# Nanobody substitutions against a bacterial ribonuclease P protein

The target was the bacterial ribonuclease P protein component.

Target sequence: MSQQSFTRNDRLRNQAEIRLALREGKKRSFPELVFYRLDNDLGHARIGFAVSRKVGKAVYRNRLKRRLREAFRLSAGRYLPYDLMVVARPAARDAAYSVLRGRLDSVLR

Starting nanobody, numbered sequentially along the chain: QVQLVESGGGLVQAGGSLRLSCAASGRTFGIEIMAWFRQAPGKEREFVAAVLRDGFTHYADSVKGRFTISRDNAKNTVFLQMNSLKPEDTAVYYCAAVVKVIIGGGYEFPRYWGQGTQVTVSS

Predicted structure:
């Protein structure tokens, strides 16, 4: 059975866990996105997003989050034991999906 | 569809070793990740170790230095060498495989599970 949906178990939403990932996670920076990756003891990854108003109006920010969740949902790396925070930079607004997907895949390995 | 069959479980004294194997069959093309999980009585299933197609590995903190995961890509088989076993390692051990499946204009990564093999470590 395929488990391709994005669910509550995929979200990094506890504020303490978010702060821990941002403080102690391994940082990877790209023109579009900054990633903070921290090991966890779960059998899967969790992902959280920080998309400031500098990226654009709410419609653009929500579209970006949906695209990143889709990329995560379709990544083999979603089954690796990482807590991942994704910080969107303004360039993410107009980035091609393939670029966003490639950045995410490179970090979730 | 992929089928996973674990073997190598059993009863062993503390300090001993066991080697688990898991063979994948069926549609085994594109197995990206193979992994071991375990579930002790009364506890949730927990991650033990994973190995990617290229050999990159991950381990739970509780098993680092004692357990080694490896895979034989040609035989679609994953192994777990368990050394210095402790009573708290007692559990049913499950094999898992994440498989790339091509669909339409893209692909997905379903995860398949084995039926499990019992490991019991006595003091």
């Amino acid at each position: 059975m395929s488990q391709q949906s994005f669910t509550r178990n995929d979200r990094l939403r506890n504020q303490a866990e978010i702060r821990l990932a941002l403080r102690e996670g391994k940082k990877r920076s790209f023109p579009e996105l900054v990633f903070y990756r921290l090991d966890n003891d779960l059998g899967h990854a969790r992902i959280g997003f920080a998309v400031s108003r500098k990226v654009g109006k709410a419609v653009y920010r929500n579209r970006l989050k949906r695209r990143l969740r889709e990329a995560f949902r379709l990544s083999a790396g979603r089954y690796l034991p990482y807590d991942l925070m994704v910080v969107a930079r303004p360039a993410a607004r107009d980035a091609a999906y393939s670029v966003l997907r490639g950045r995410l895949d490179s970090v979730l390995r | 569809q992929v089928q996973l069959v674990e073997s190598g479980g059993g009863l062993v004294q503390a300090g001993g070793s066991l080697r688990l194997s898991c063979a994948a069959s069926g549609r085994t093309f594109g197995i990206e990740i193979m992994a071991w999980f375990r579930q002790a009585p009364g506890k949730e299933r927990e991650f033990v170790a994973a190995v990617l197609r290229d050999g990159f590995t991950h381990y739970a903190d509780s098993v680092k230095g004692r357990f080694t995961i490896s895979r034989d890509n040609a035989k679609n088989t994953v192994f777990l060498q368990m050394n210095s076993l402790k009573p708290e390692d007692t559990a049913v051990y499950y094999c898992a495989a994440v498989v790339k499946v091509i669909i339409g204009g893209g692909y997905e990564f379903p995860r398949y599970w084995g039926q499990g093999t019992q490991v019991t470590v006595s003091s």

Every structure and binding effect described here was predicted by computation, not measured.

## Round 1: L to W at position 52

With L to W at position 52, in CDR2, the variant's predicted affinity increased. Both residues lay against target L80 and R109, and the broader indole ring plausibly covered them better. Elsewhere, binder F47 reached target L80 and binder Y107 engaged target R101, while binder I33 left L80 and binder R111 lost a hydrogen bond to the target G43 backbone. This variant became the baseline.

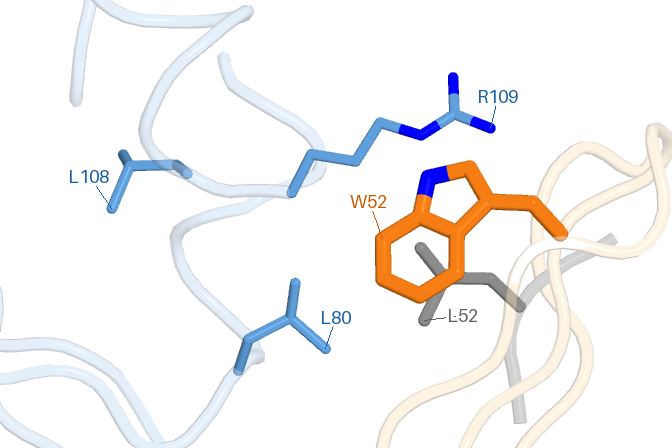
L to W at position 52 near target L80, L108 and R109, with the old side chain gray, the new one orange and target residues blue. Dashes in these pictures mark polar contacts in a single prediction; the text goes by what most predictions agree on, which may be fewer bonds.

## Round 2: R to S at position 111

After R to S at position 111, in CDR3, the modelled interface was plausibly less stable. Serine kept arginine's contact with target Y79 and added a hydrogen bond to it, but the backbone hydrogen bond from binder F109 moved from Y79 to target R78. The new bond apparently did not compensate for losing the long, charged side chain. R111 was retained.

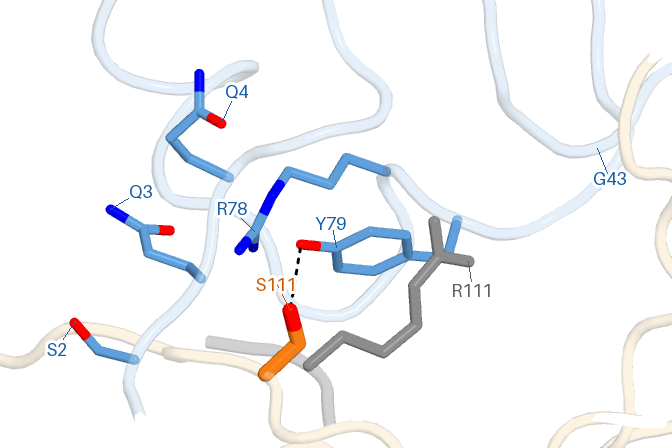
R to S at position 111, with target G43, R78 and Y79.

## Round 3: D to N at position 54

Introduced into CDR2, D to N at position 54 severely compromised predicted affinity. Aspartate had formed a salt bridge with target R109, and with asparagine the binder could not be placed reliably. The two residues have similar shapes, which pointed to the lost negative charge. The substitution was dropped.

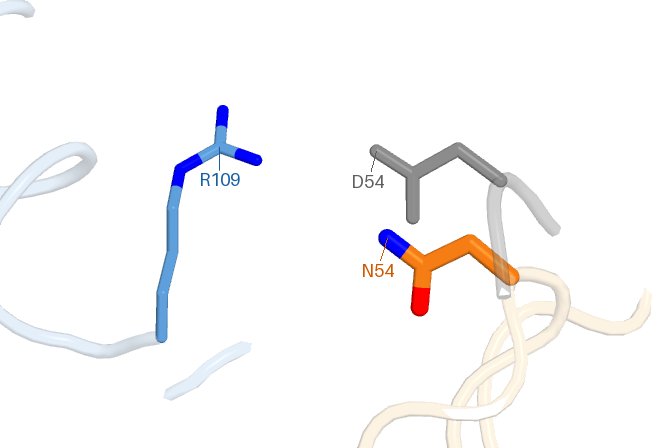
D to N at position 54, with target R109.

## Round 4: W to F at position 52

When W to F was made at position 52, computed binding went down. Phenylalanine still met target L80 and R109, so ring size may have mattered more than aromatic character alone. Binder Y107 also let go of target R101, although binder F109 gained contact with target L74 and binder R111 regained its bond to target G43. The baseline kept W52.

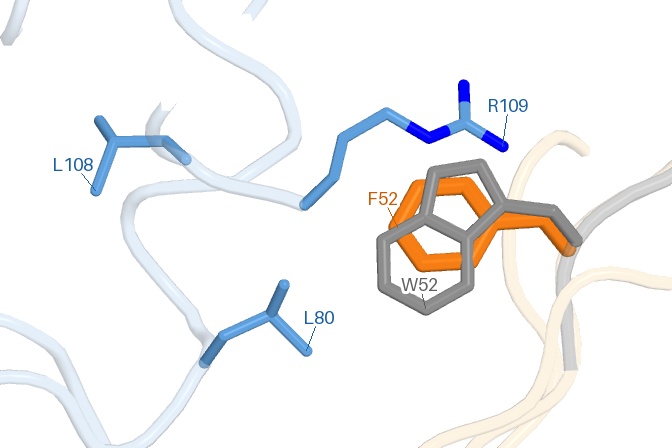
W to F at position 52, with target L80, L108 and R109.

## Round 5: D to G at position 54

Given D to G at position 54, the model expected greatly diminished binding. The salt bridge to target R109 disappeared, and glycine made no lasting contact in its place. Binder W52 picked up target G77, but binder F47 lost target L80. Removal of the charge was again the likely cause, and D54 stayed.

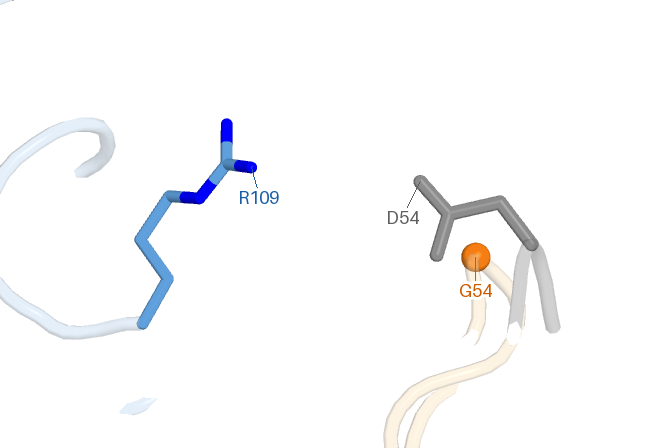
D to G at position 54, with target R109.

## Round 6: F to L at position 56

F to L at position 56, in CDR2, left predicted binding essentially untouched. Leucine rested against target R109 as phenylalanine had, suggesting that an aliphatic group could serve there as well as a ring. Binder F47 lost contact with target L80 at no evident cost. The baseline was unchanged.

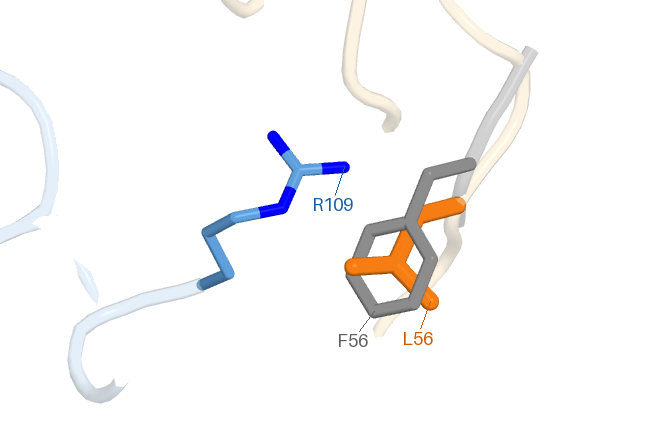
F to L at position 56, with target R109.

## Round 7: D to V at position 54

With D to V at position 54, the variant's predicted affinity decreased sharply. The model found no dependable arrangement of the complex. Valine's branched hydrocarbon offered nothing to balance the positive charge of target R109, the probable reason it could not stand in for aspartate. It was discarded.

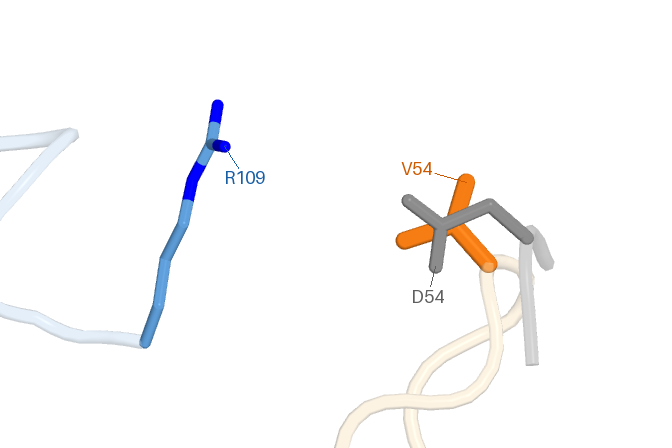
D to V at position 54, with target R109.

## Round 8: R to F at position 111

The computed interface after R to F at position 111 was plausibly less stable. The ring contacted target Y79, as arginine had, but binder V98 lost that residue and the backbone bond from binder F109 again switched to target R78. Bulk alone did not seem to reproduce arginine's fit, so R111 remained.

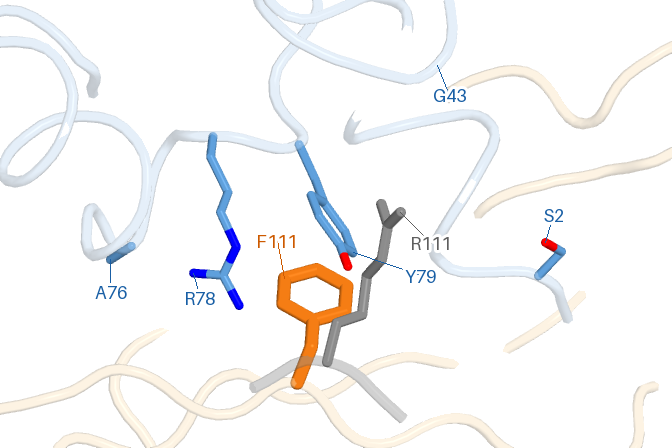
R to F at position 111, with target G43, A76, R78 and Y79.

## Round 9: R to T at position 111

Introducing R to T at position 111 gave a heavily compromised predicted affinity. Threonine still touched target Y79, but the binder shifted on the target. Binder V98 and F109 lost their contacts with Y79, while binder F37 and W113 moved against it. The short, branched side chain apparently could not hold the original arrangement, and it was not kept.

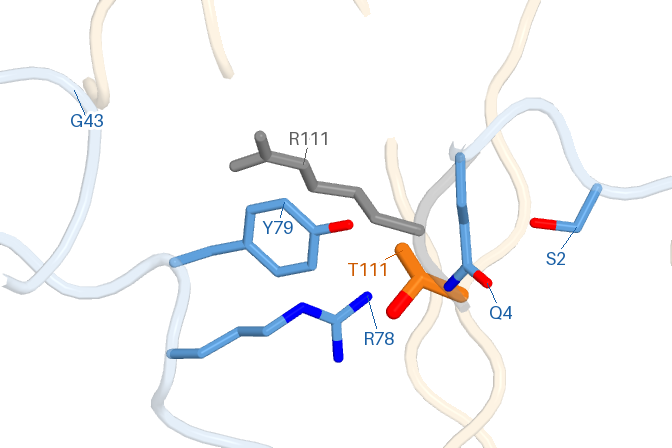
R to T at position 111, with target G43, R78 and Y79.

## Round 10: P to T at position 110

With P to T at position 110, in CDR3, predicted binding went up substantially. Proline had only grazed target Y79, and threonine only grazed Y79 and target Q4, so direct contact did not explain the gain.

Removing proline's backbone constraint may have let the loop settle better. Binder R111 regained its hydrogen bond to the target G43 backbone, binder Y107 traded a backbone bond to target R101 for a side-chain one, and binder E32 reached target A76. Binder F47 and H58 lost target L80 and P81, respectively. The variant carrying W52 and T110 became the baseline.

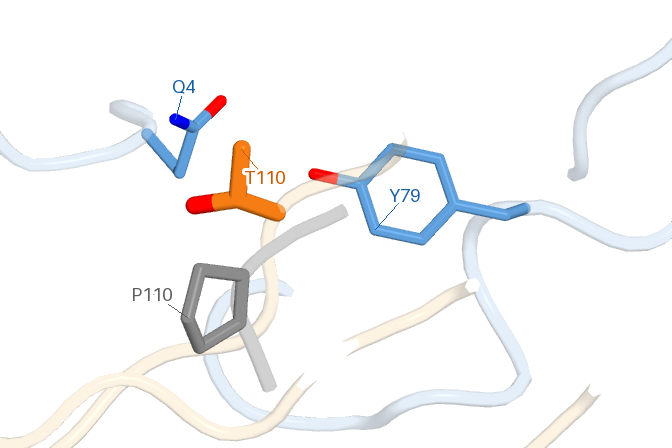
P to T at position 110, with target Q4 and Y79.

## Round 11: H to N at position 58

Given H to N at position 58, in CDR2, the model expected largely unaltered binding. Histidine had hydrogen-bonded to target D39 and leaned on target Y82. Asparagine instead bonded to Y82 and touched target L80, plausibly an even exchange of polar contacts. H58 was retained.

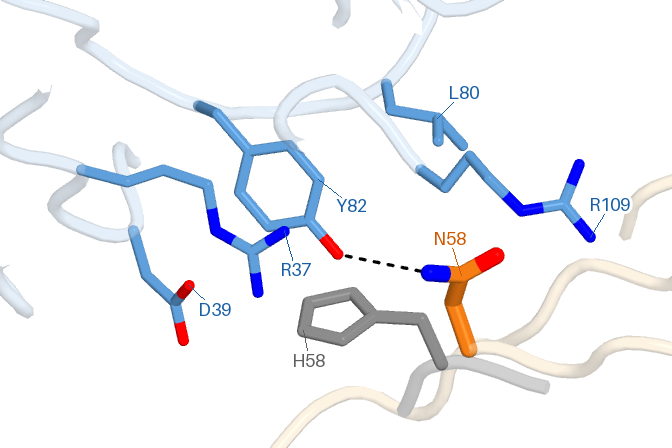
H to N at position 58, with target D39, L80 and Y82.

## Round 12: W to R at position 52

Making W to R at position 52 would probably compromise binding, according to the model. Arginine kept the contacts with target L80 and R109 and bonded to the R109 backbone, but it brought two positive charges together. Binder D54 lost its salt bridge to R109 and binder F56 lost contact with it, consistent with repulsion disturbing this patch. W52 stayed.

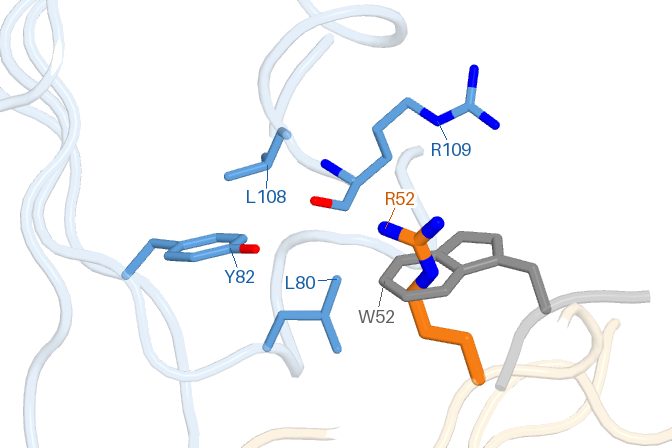
W to R at position 52, with target L80, Y82 and R109.

## Round 13: D to E at position 54

With D to E at position 54, the variant's predicted affinity was roughly maintained. Glutamate made no persistent target contact, so the salt bridge to target R109 was not preserved as such. Set against the neutral replacements, this suggested that a negative charge nearby mattered more than a fixed pairing. The baseline kept D54.

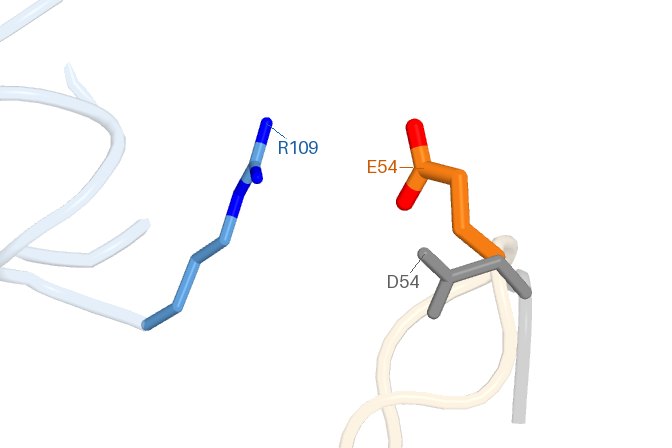
D to E at position 54, with target R109.

## Round 14: Y to D at position 107

After Y to D at position 107, in CDR3, the modelled interface was plausibly as stable as before. Tyrosine's hydrogen bond to target R101 was lost, and aspartate merely brushed target L74. Binder E32 also left target A76. Neither lost contact appeared essential, and the substitution was not carried forward.

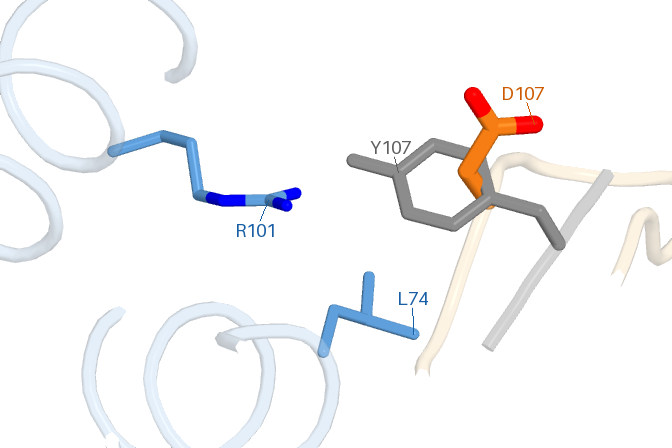
Y to D at position 107, with target L74 and R101.

## Round 15: R to T at position 111

Introduced alongside T110, R to T at position 111 strongly compromised predicted affinity. In this baseline, arginine lay along target Y79 and hydrogen-bonded to the backbones of target G43 and Y79. Threonine, probably too short to span them, made neither bond and scarcely reached Y79. The binder shifted again, and R111 was kept.

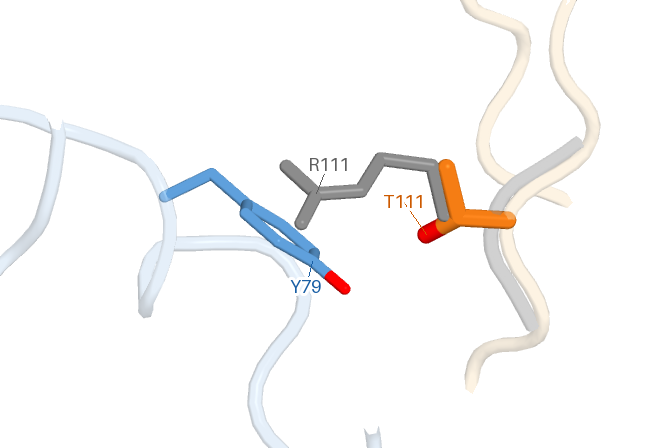
R to T at position 111, with target Y79 and the old binder superimposed on the new pose.

## Round 16: R to F at position 111

When R to F at position 111 was made in the T110 baseline, computed binding went down steeply. Phenylalanine preserved the contact with target Y79 but had no side-chain donors for the target G43 and Y79 backbones. Binder E108 also lost its packing against target Q4. The position appeared to need hydrogen bonding as well as reach, and the baseline stood.

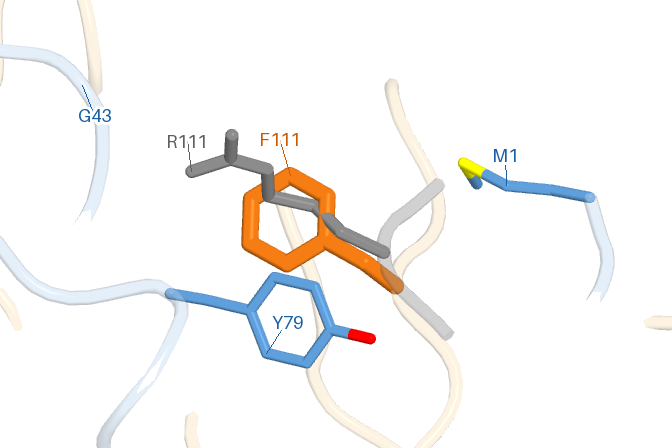
R to F at position 111, with target M1, G43 and Y79.

## Round 17: V to G at position 98

Given V to G at position 98, in CDR3, the model expected much diminished binding. Valine had nestled against target A76 and Y79, whereas the glycine variant had no trustworthy placement. Glycine removed that hydrophobic surface and may also have loosened the base of the loop. V98 remained.

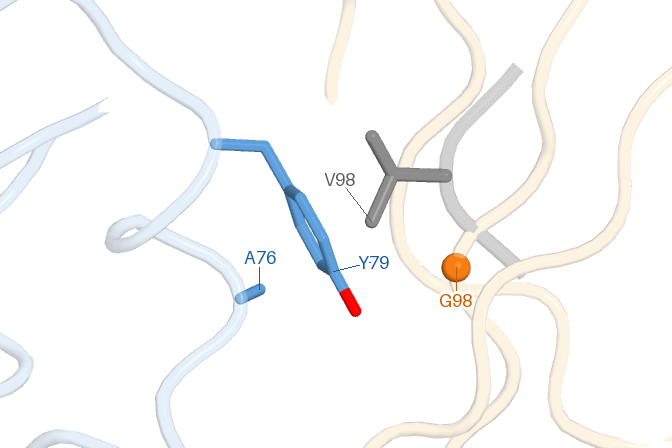
V to G at position 98, with target A76 and Y79.

## Round 18: I to V at position 33

I to V at position 33, in CDR1, left expected binding virtually untouched. Isoleucine had contacted target A76 and L80, while valine, one carbon smaller, only skimmed A76. Close packing here seemed dispensable, but with no gain the baseline kept I33.

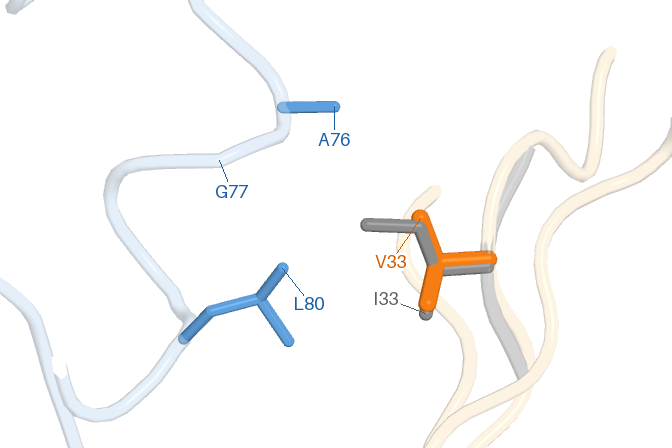
I to V at position 33, with target A76, G77 and L80.

## Round 19: H to Y at position 58

With H to Y at position 58, the variant's predicted affinity was about the same. Tyrosine reproduced histidine's hydrogen bond to target D39 and its contact with target Y82, and added packing against D39. The position seemed to accept polar side chains of different sizes. H58 was retained.

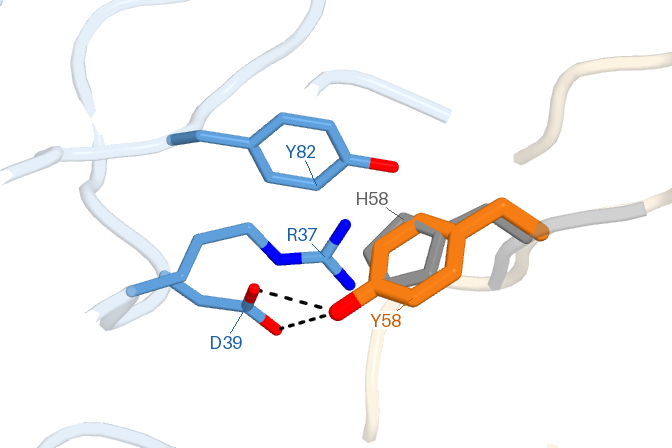
H to Y at position 58, with target R37, D39 and Y82.

## The best design and what the predictions favored

The best design combined L to W at position 52 with P to T at position 110. It was predicted to bind far better than the starting nanobody, with a confidently modelled interface.

Final sequence: QVQLVESGGGLVQAGGSLRLSCAASGRTFGIEIMAWFRQAPGKEREFVAAVWRDGFTHYADSVKGRFTISRDNAKNTVFLQMNSLKPEDTAVYYCAAVVKVIIGGGYEFTRYWGQGTQVTVSS

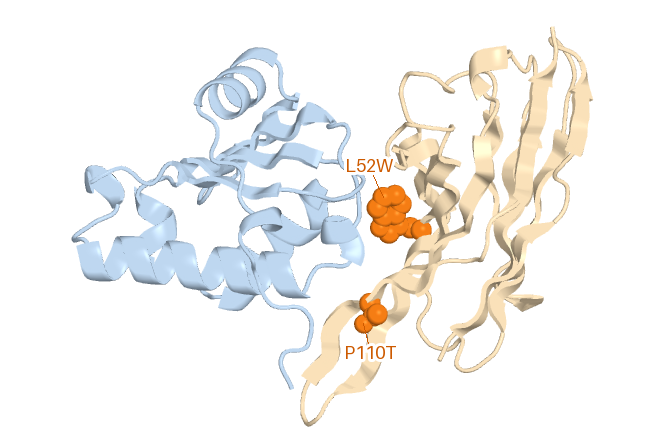
The final complex, with the target pale blue, the binder pale orange and the side chains that differ from the start as orange spheres.

The predictions favored a binder that held two patches of the target. Around target L80 and R109, they preferred a large aromatic residue at binder position 52, with W ahead of L, F and R, and an acidic residue, D or E, at position 54. Around target G43, A76 and Y79, they preferred valine's hydrophobic side chain at binder position 98 and arginine's reach and hydrogen bonding at position 111. At position 110, T was much better than P, probably through loop shape. Binder positions 33, 56, 58 and 107 tolerated the substitutions tried.

The changes the predictions argued against were a smaller or positively charged residue at binder position 52, a neutral one at 54, glycine at 98, and a short or purely hydrophobic replacement for R111.